# Editing an antibody Fv against a molybdopterin synthase sulfur carrier subunit

The target is the molybdopterin synthase sulfur carrier subunit from Enterococcus.

Target sequence: MKVTVKLFGPLREQITDEAVCILTEKVDRKIILQAMQKAYPLYTKEIASCSTAVDQCFVDEIPVVITAASEIALIPPVSGG

Starting Fv: VH: QVQLVQSGAEVKKPGSSVKVSCKASGGTLSYYSVSWVRQAPGQGLEWMGWILVSFGDTNYAQKFQGRVIITADESSNTAYMELNSLKSEDTAVYYCAKKPFSGYFDSDSSSGNALHIWGQGTMVTVSS VL: DIVLTQTPLSLPVSLGDQASISCRSSQSDDDENRIPFLHWYLQKPGQSPKLLIYKVSNRASGVPDRFSGSGSGTDFTLKISRVEAEDLGVYFCSQVVQYNLYTFGAGTKLELK

The two are predicted to dock like this:
Amino acid sequence: MKVTVKLFGPLREQITDEAVCILTEKVDRKIILQAMQKAYPLYTKEIASCSTAVDQCFVDEIPVVITAASEIALIPPVSGG
Amino acid sequence: QVQLVQSGAEVKKPGSSVKVSCKASGGTLSYYSVSWVRQAPGQGLEWMGWILVSFGDTNYAQKFQGRVIITADESSNTAYMELNSLKSEDTAVYYCAKKPFSGYFDSDSSSGNALHIWGQGTMVTVSS
Amino acid sequence: DIVLTQTPLSLPVSLGDQASISCRSSQSDDDENRIPFLHWYLQKPGQSPKLLIYKVSNRASGVPDRFSGSGSGTDFTLKISRVEAEDLGVYFCSQVVQYNLYTFGAGTKLELK
């Protein structure tokens, strides 16, 4: 399904503020990051270092169910002030 | 609130270079981009490029590639735009501009990539 | 490169008139529900540009509700329902594409008849 992914910190400045990507209904951090790395291969390393959140809750290894209305975020280890 | 304060007006001869400064107060430029935009008298706005402070990444408009150098000094919270090989057509007001701050969990974090914060402008006149 | 074509370039009005300004992009910013990064700025005489509308239709903080933005694909419109003296100046549309590449329209001067 198509979902909106919000970018923060340096990625927001390097790539875009918001991106649309294709994700499965059940996602974890790895699935989210892999989809973003496929969309922006020039930033694979920067994307790999991000935390992920769905609807303002951090997602790591425990999968969550998303919808097209879900708000997904990539949060780099360095965020602007 | 963040304010961008630019260096003063300059008069230059053709073939010379100019370097305009843009100092931020009320917030840090660290890990944010700063754009430069110019406006010739009676004309529209032209985006020149940006720098990502702290990282040093730059992105230049094709028209200015090879003539513009955008830099920053993180310790002084200042961005710079240098334009080389000046011509009379480079006579313009030069602005620095910045996107809003983007804090995670902030309801205003998605105000887009619009240039919300602008310096006061620096007039550069190129004449013999 | 993207070209933004604004029409008209000059828009004479009387106070209280409705005003409508068009911006046409040479490249769609709304491909299959992509986020359209199309913005509007007002530059009053002797001032720096100020953001009015971001992402097609969202008013920036402090912008009166007489300003509205609309559009999709390649065609975008800024409307002023009742022009006031403080609205006079030059209006610019701007489009931002991937890797934060900015472009501006040539501007539309809103002026009194």

All structures and binding outcomes here are in silico predictions, not measurements. Numbering is sequential along each chain, and binder residues are marked VH or VL.

## Trial 1: VH T28N, VH Y31E and VL F37E

Of the two, the starting design (the first reference) and this triple variant, the reference is by far the better predicted binder. In CDR-H1, VH T28 has no steady contact and VH Y31 packs on target V78. VL F37, in CDR-L1, lies against target D17 and E18. The variant has no reliable pose. A glutamate beside two acidic residues could be repelled, but the three edits cannot be judged separately.

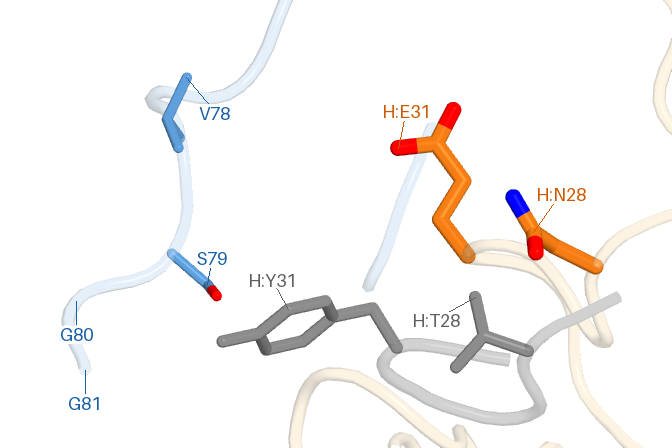
VH Y31E and T28N near target V78 and S79, with old side chains gray, new ones orange and target residues blue. Here and below, any dashes link polar atoms that lie close in one sampled model; a bond that most other predictions lack is treated as absent in the text.

## Trial 2: VL Y99W

Carrying VL Y99W, the binder is predicted to attach much less firmly. This CDR-L3 tyrosine packs on target I15 and Y43 and forms a backbone-to-backbone hydrogen bond with I15. The variant cannot be placed with confidence. Tryptophan keeps the aromatic character, so the site may be sensitive to ring size and shape.

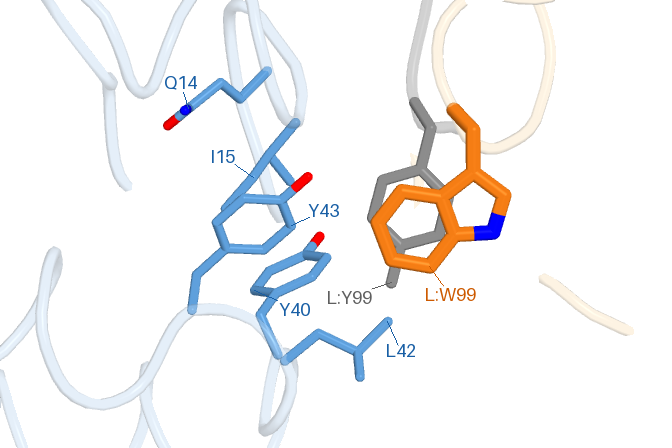
VL Y99W, laid onto the reference pose, near target I15, Y40 and Y43.

## Trial 3: VH Y32D

In the model, VH Y32D appears to compromise binding. The CDR-H1 tyrosine rests on G80 and hydrogen-bonds to the backbone of G81, at the target's C-terminus. No dependable pose emerges with aspartate, which probably lacks the reach and flat surface to cover these glycines.

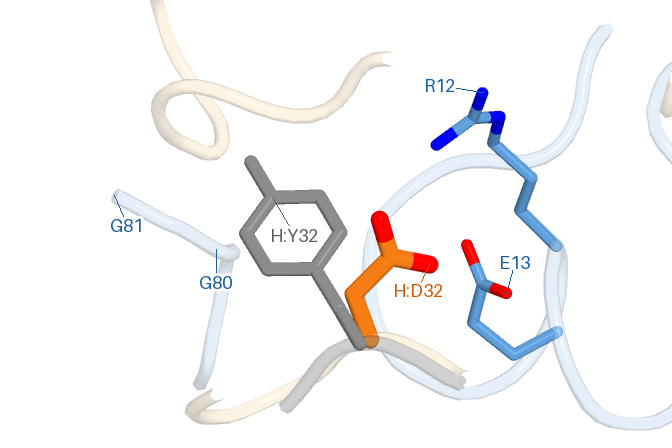
VH Y32D, laid onto the reference pose, near target E13, G80 and G81.

## Trial 4: VH Y104R

Summary for VH Y104R: a predicted setback. In the reference, this CDR-H3 tyrosine packs on target F8, A53, A73 and I75, all nonpolar. The variant's placement is uncertain, but that patch would offer little to offset an arginine's charge.

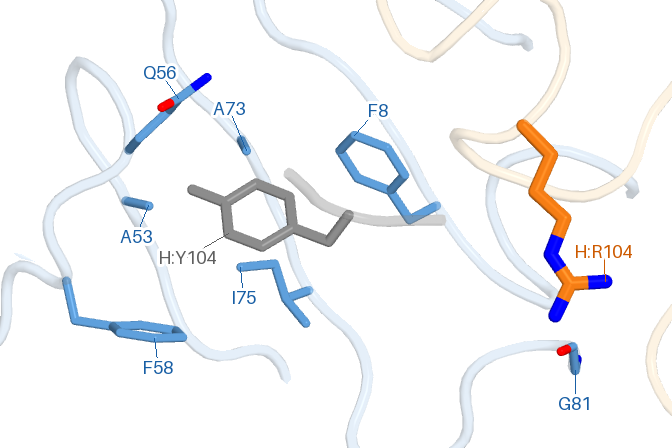
VH Y104R, laid onto the reference pose, near target F8, A53, A73 and I75.

## Trial 5: VH S102Y

Between the reference and VH S102Y, the prediction strongly favors the reference. The small CDR-H3 serine sits against target R12, and the variant finds no convincing pose. Tyrosine can stack with arginine, but here its bulk may crowd the contact or distort the loop.

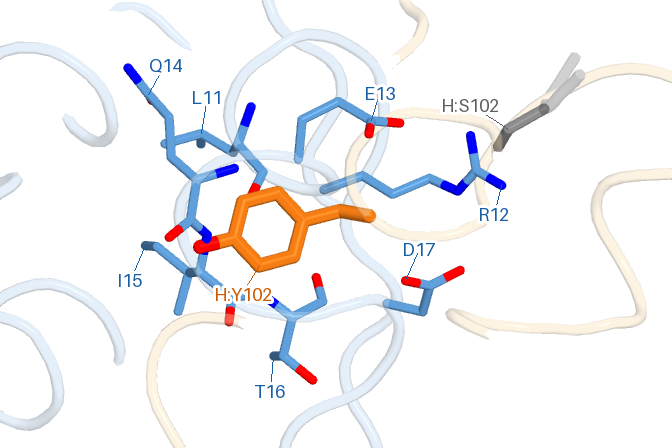
VH S102Y, laid onto the reference pose, near target R12, E13 and D17.

## Trial 6: VH S33N, VH Y104F and VL F37R

With these three edits, the binder is expected to hold the target less firmly. VH S33, in CDR-H1, packs against target E13 and hydrogen-bonds to it through both backbone and side chain. Asparagine may be too long for that arrangement. VH Y104F removes a hydroxyl at the nonpolar patch, while VL F37R puts a positive charge near target D17 and E18. No reliable pose results, and no single edit can be blamed.

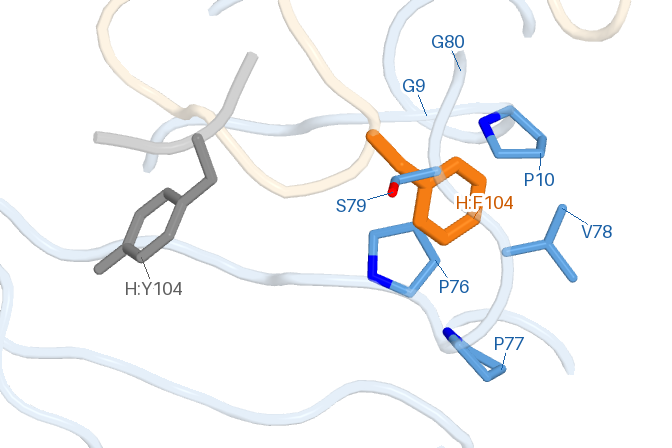
VH Y104F, laid onto the reference pose, near target P10, P76 and V78.

## Trial 7: VH Y32Q, S102E and F105T

Together, these edits appear to compromise predicted binding severely. VH Y32Q removes the ring on target G80, and VH F105T removes the CDR-H3 ring on target F58. VH S102E could in principle pair with target R12, but there is no trustworthy pose to show it. Losing two aromatic contacts is one plausible cause.

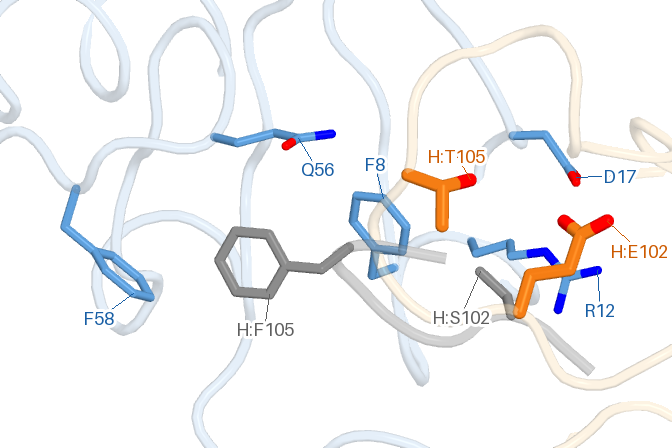
VH S102E and F105T, laid onto the reference pose, near target R12 and F58.

## Trial 8: VH P100W, VH F105N and VL Y99W

Summary for this combination: a large predicted setback. VH P100, in CDR-H3, hydrogen-bonds to target R12 through its backbone, VH F105 packs on target F58, and VL Y99 covers target I15 and Y43. The variant's pose is unresolved. VL Y99W is very costly alone, so little can be learned about the two VH edits.

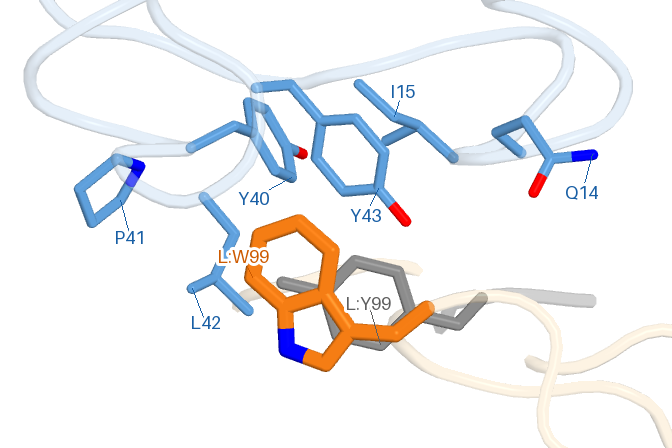
VL Y99W near target I15, Y40, L42 and Y43.

## Trial 9: VH K99Q

Of the reference and VH K99Q, the reference is much the better modelled binder. The CDR-H3 lysine forms salt bridges with target E13 and D17. It also packs on target R12, despite their like charges, and hydrogen-bonds to its backbone. Glutamine yields no dependable pose, perhaps because a shorter, neutral side chain serves this polar site less well.

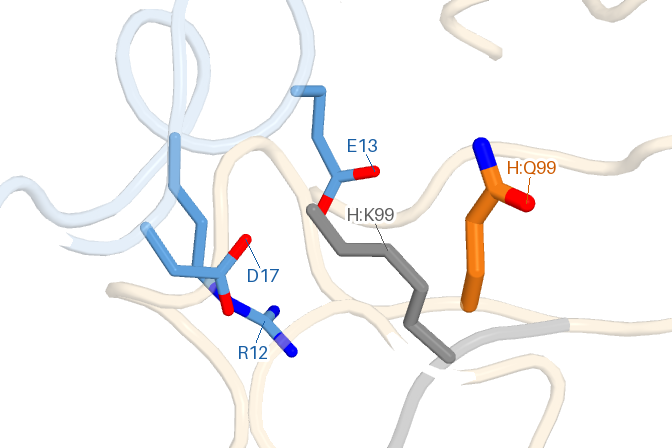
VH K99Q, laid onto the reference pose, near target R12, E13 and D17.

## Trial 10: VH Y32H

Carrying VH Y32H, the binder is predicted to attach less firmly, and its pose is uncertain. Histidine retains a ring but may not span tyrosine's contacts with target G80 and G81. Since aspartate also fares worse, tyrosine's length may matter in this pose.

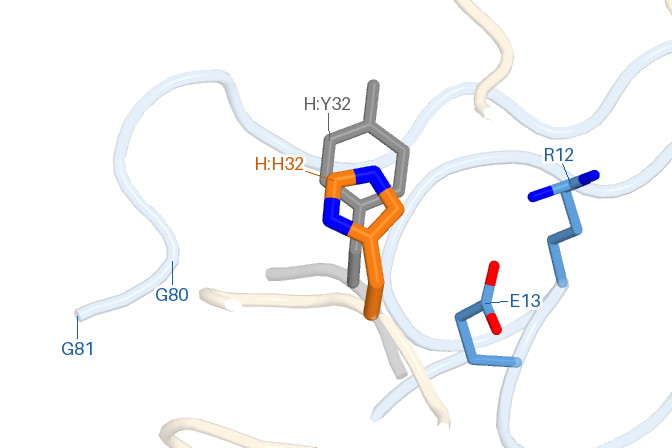
VH Y32H near target E13, G80 and G81.

## Trial 11: VH S110W

In the model, VH S110W appears to boost binding, and the variant becomes the reference. The CDR-H3 serine only grazes target E18, whereas tryptophan packs on target K6, F8 and D17. The broad indole probably helps by covering surface that serine cannot reach.

Other contacts shift too. VH W50 now packs on target Q14, VH F105 meets target F8, and the VH S109 backbone hydrogen-bonds to target R12. VH Y104 leaves target A73, and VH K99 loses both salt bridges, so these are evidently dispensable in this variant.

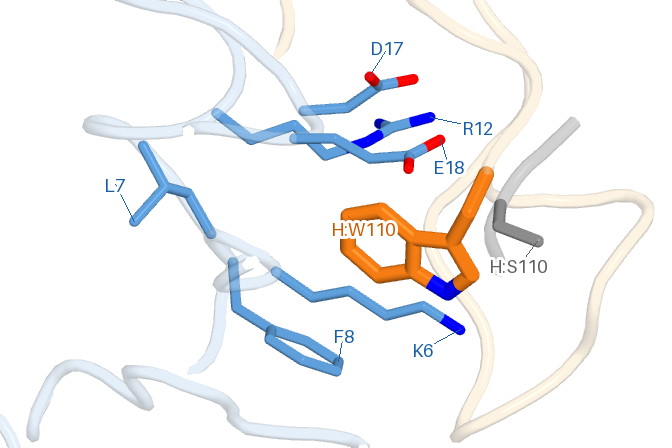
VH S110W near target K6, F8, R12 and D17.

## Trial 12: VH P100K, F101W and Y104P

Summary for these CDR-H3 edits: a large predicted improvement, carried forward as the new reference. VH K100 keeps the proline's backbone hydrogen bond to target R12. VH F101 hardly reaches R12, but tryptophan packs on both R12 and F8. VH Y104 has no steady contact in the outgoing reference, while proline there packs on target F8.

VL Y99 regains its backbone bond to target I15. Meanwhile, VH L52 loses its packing on target P10, and VH K99 and S102 lose theirs on R12. An indole suits both an aromatic and an arginine neighbor, and moving the proline may reshape the loop, but the credit belongs to the three edits jointly.

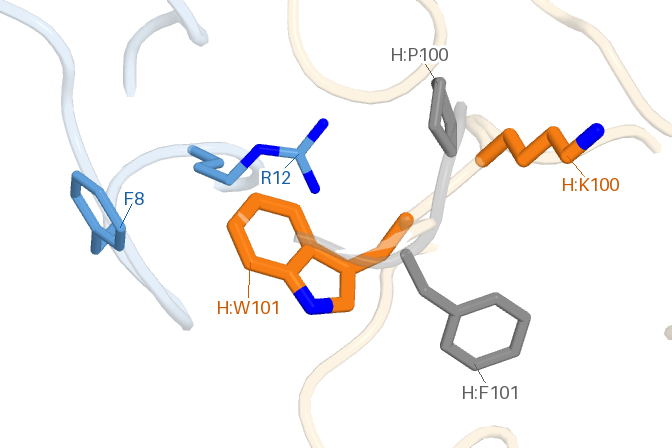
VH F101W and P100K near target F8 and R12.

## Trial 13: VL Y99R

Of the new reference and VL Y99R, the reference is the far stronger predicted binder. The tyrosine now packs on target I15, Y40, L42 and Y43. Arginine retains only Y43 and loses the backbone bond to I15. VL Q98 also leaves target Y40, and VL N100 loses its bond to the target R12 backbone. New packing by VL I35 on target V20 and VL F37 on target E18 does not compensate. Taken with the tryptophan result, this suggests a largely hydrophobic site that fits tyrosine closely.

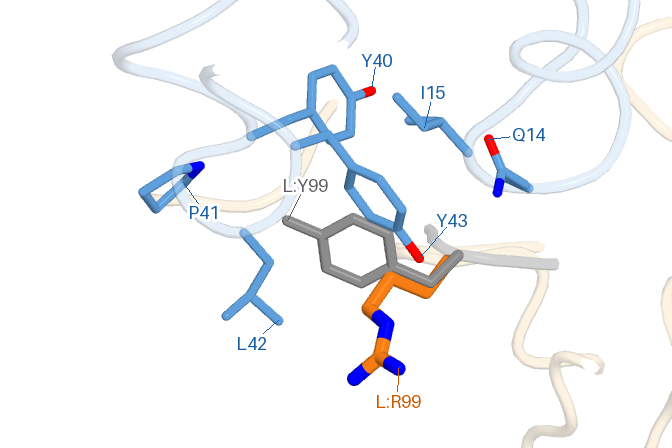
VL Y99R near target I15, Y40, L42 and Y43.

## Trial 14: VH Y31F, S33H and K100D

With these edits, the binder is expected to attach far less firmly. In the reference, VH Y31 only brushes target P10, E13 and V78, VH S33 hydrogen-bonds to target E13, and the VH K100 backbone bonds to target R12. The variant has no reliable pose. Histidine may crowd E13, or the charge reversal may disturb CDR-H3, but neither effect is isolated.

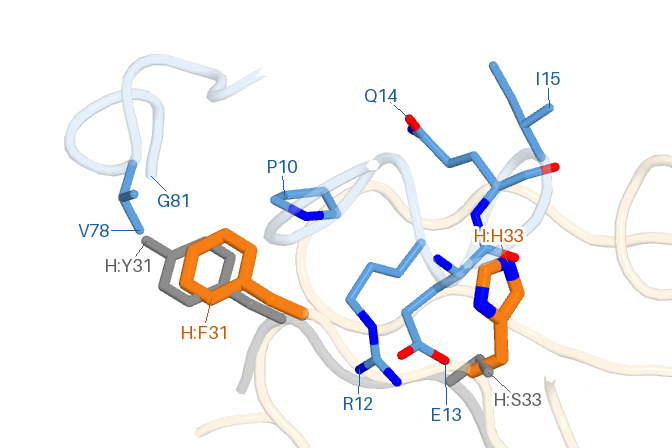
VH Y31F and S33H, laid onto the reference pose, near target P10, E13 and V78.

## Trial 15: VH Y31D

By the model's account, VH Y31D compromises binding badly. Tyrosine's faint contacts with target P10, E13 and V78 give way to a faint contact with E13 alone. So small a change does not explain the loss, although repulsion between aspartate and E13 could contribute.

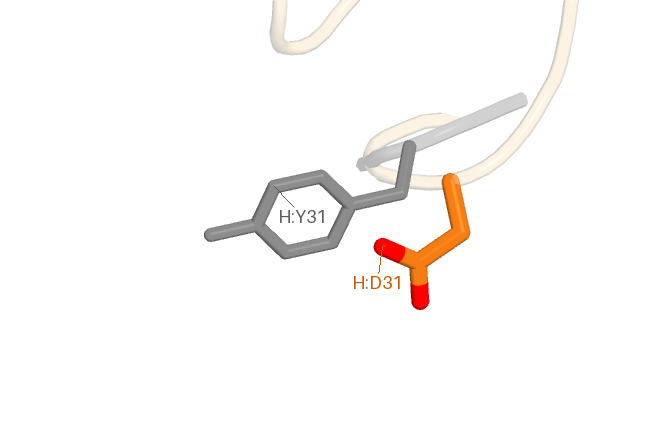
VH Y31D, with the reference laid onto the new pose and no target residue close enough to draw.

## Trial 16: VH Y32I, VL R34K and VL N100V

Summary for this set: a large predicted setback. VH Y32 now only skims target E13, and VL R34, in CDR-L1, has no steady contact. VL N100, in CDR-L3, hydrogen-bonds to the backbones of target R12, E13 and I15. The variant cannot be confidently placed. Valine has no side-chain amide to supply the bonds to R12 and E13, which makes it a plausible but unproven cause.

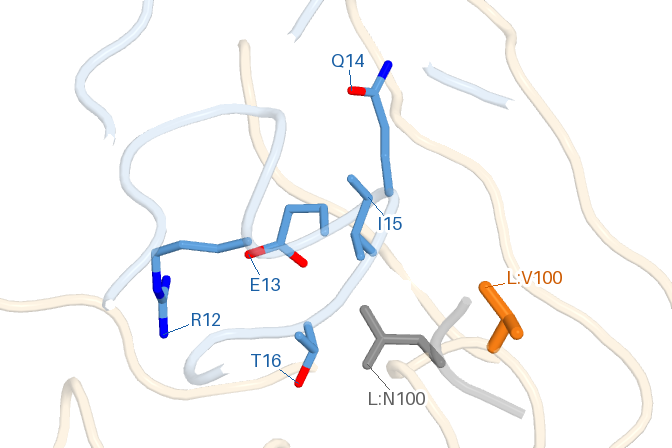
VL N100V, laid onto the reference pose, near target R12, E13 and I15.

## The final design

The best design comes from trial 12 and carries VH P100K, F101W, Y104P and S110W, all in CDR-H3. It is predicted to bind far better than the start, with a confidently modelled interface.

Final Fv: VH: QVQLVQSGAEVKKPGSSVKVSCKASGGTLSYYSVSWVRQAPGQGLEWMGWILVSFGDTNYAQKFQGRVIITADESSNTAYMELNSLKSEDTAVYYCAKKKWSGPFDSDSWSGNALHIWGQGTMVTVSS VL: DIVLTQTPLSLPVSLGDQASISCRSSQSDDDENRIPFLHWYLQKPGQSPKLLIYKVSNRASGVPDRFSGSGSGTDFTLKISRVEAEDLGVYFCSQVVQYNLYTFGAGTKLELK

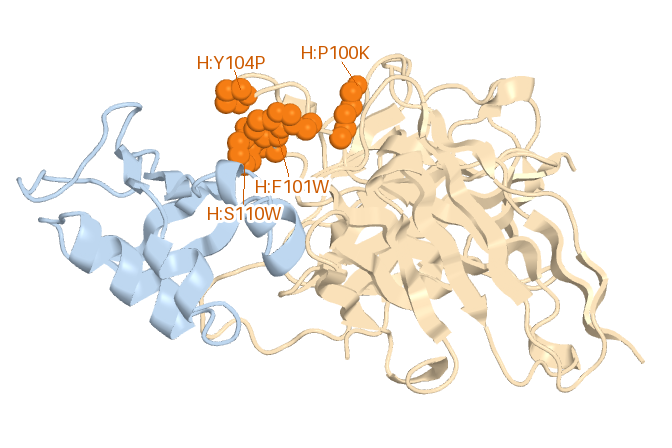
The final complex, with the target pale blue, the binder pale orange and the changed side chains as orange spheres.

## What the target favors

The predictions favor broad aromatic packing around target F8 and R12. VH W110, the only edit shown to help alone, finally covers target K6, L7, F8, R12, D17 and E18. VH W101 and P104 add packing on F8, as part of a jointly favorable set with VH K100.

Along target R12 to E18, the modelled interface relies on polar partners. It uses a small serine at VH 33 for E13, aspartate at VH 57 for Q14, and lysine at VH 99 and asparagine at VL 100 for the target backbone. VH 111 to 113 hydrogen-bond along target T16 and D17, and VL K55 pairs with E18. The pocket of target I15, Y40, L42 and Y43 favors tyrosine at VL 99.

The predictions argue against tryptophan or arginine at VL 99, glutamine at VH 99 and aspartate at VH 31. In the starting design they also disfavor aspartate or histidine at VH 32, tyrosine at VH 102 and arginine at VH 104. Added bulk is favored at VH 110, where there is target surface left to cover, but a faint contact alone does not mark a position as safe to change.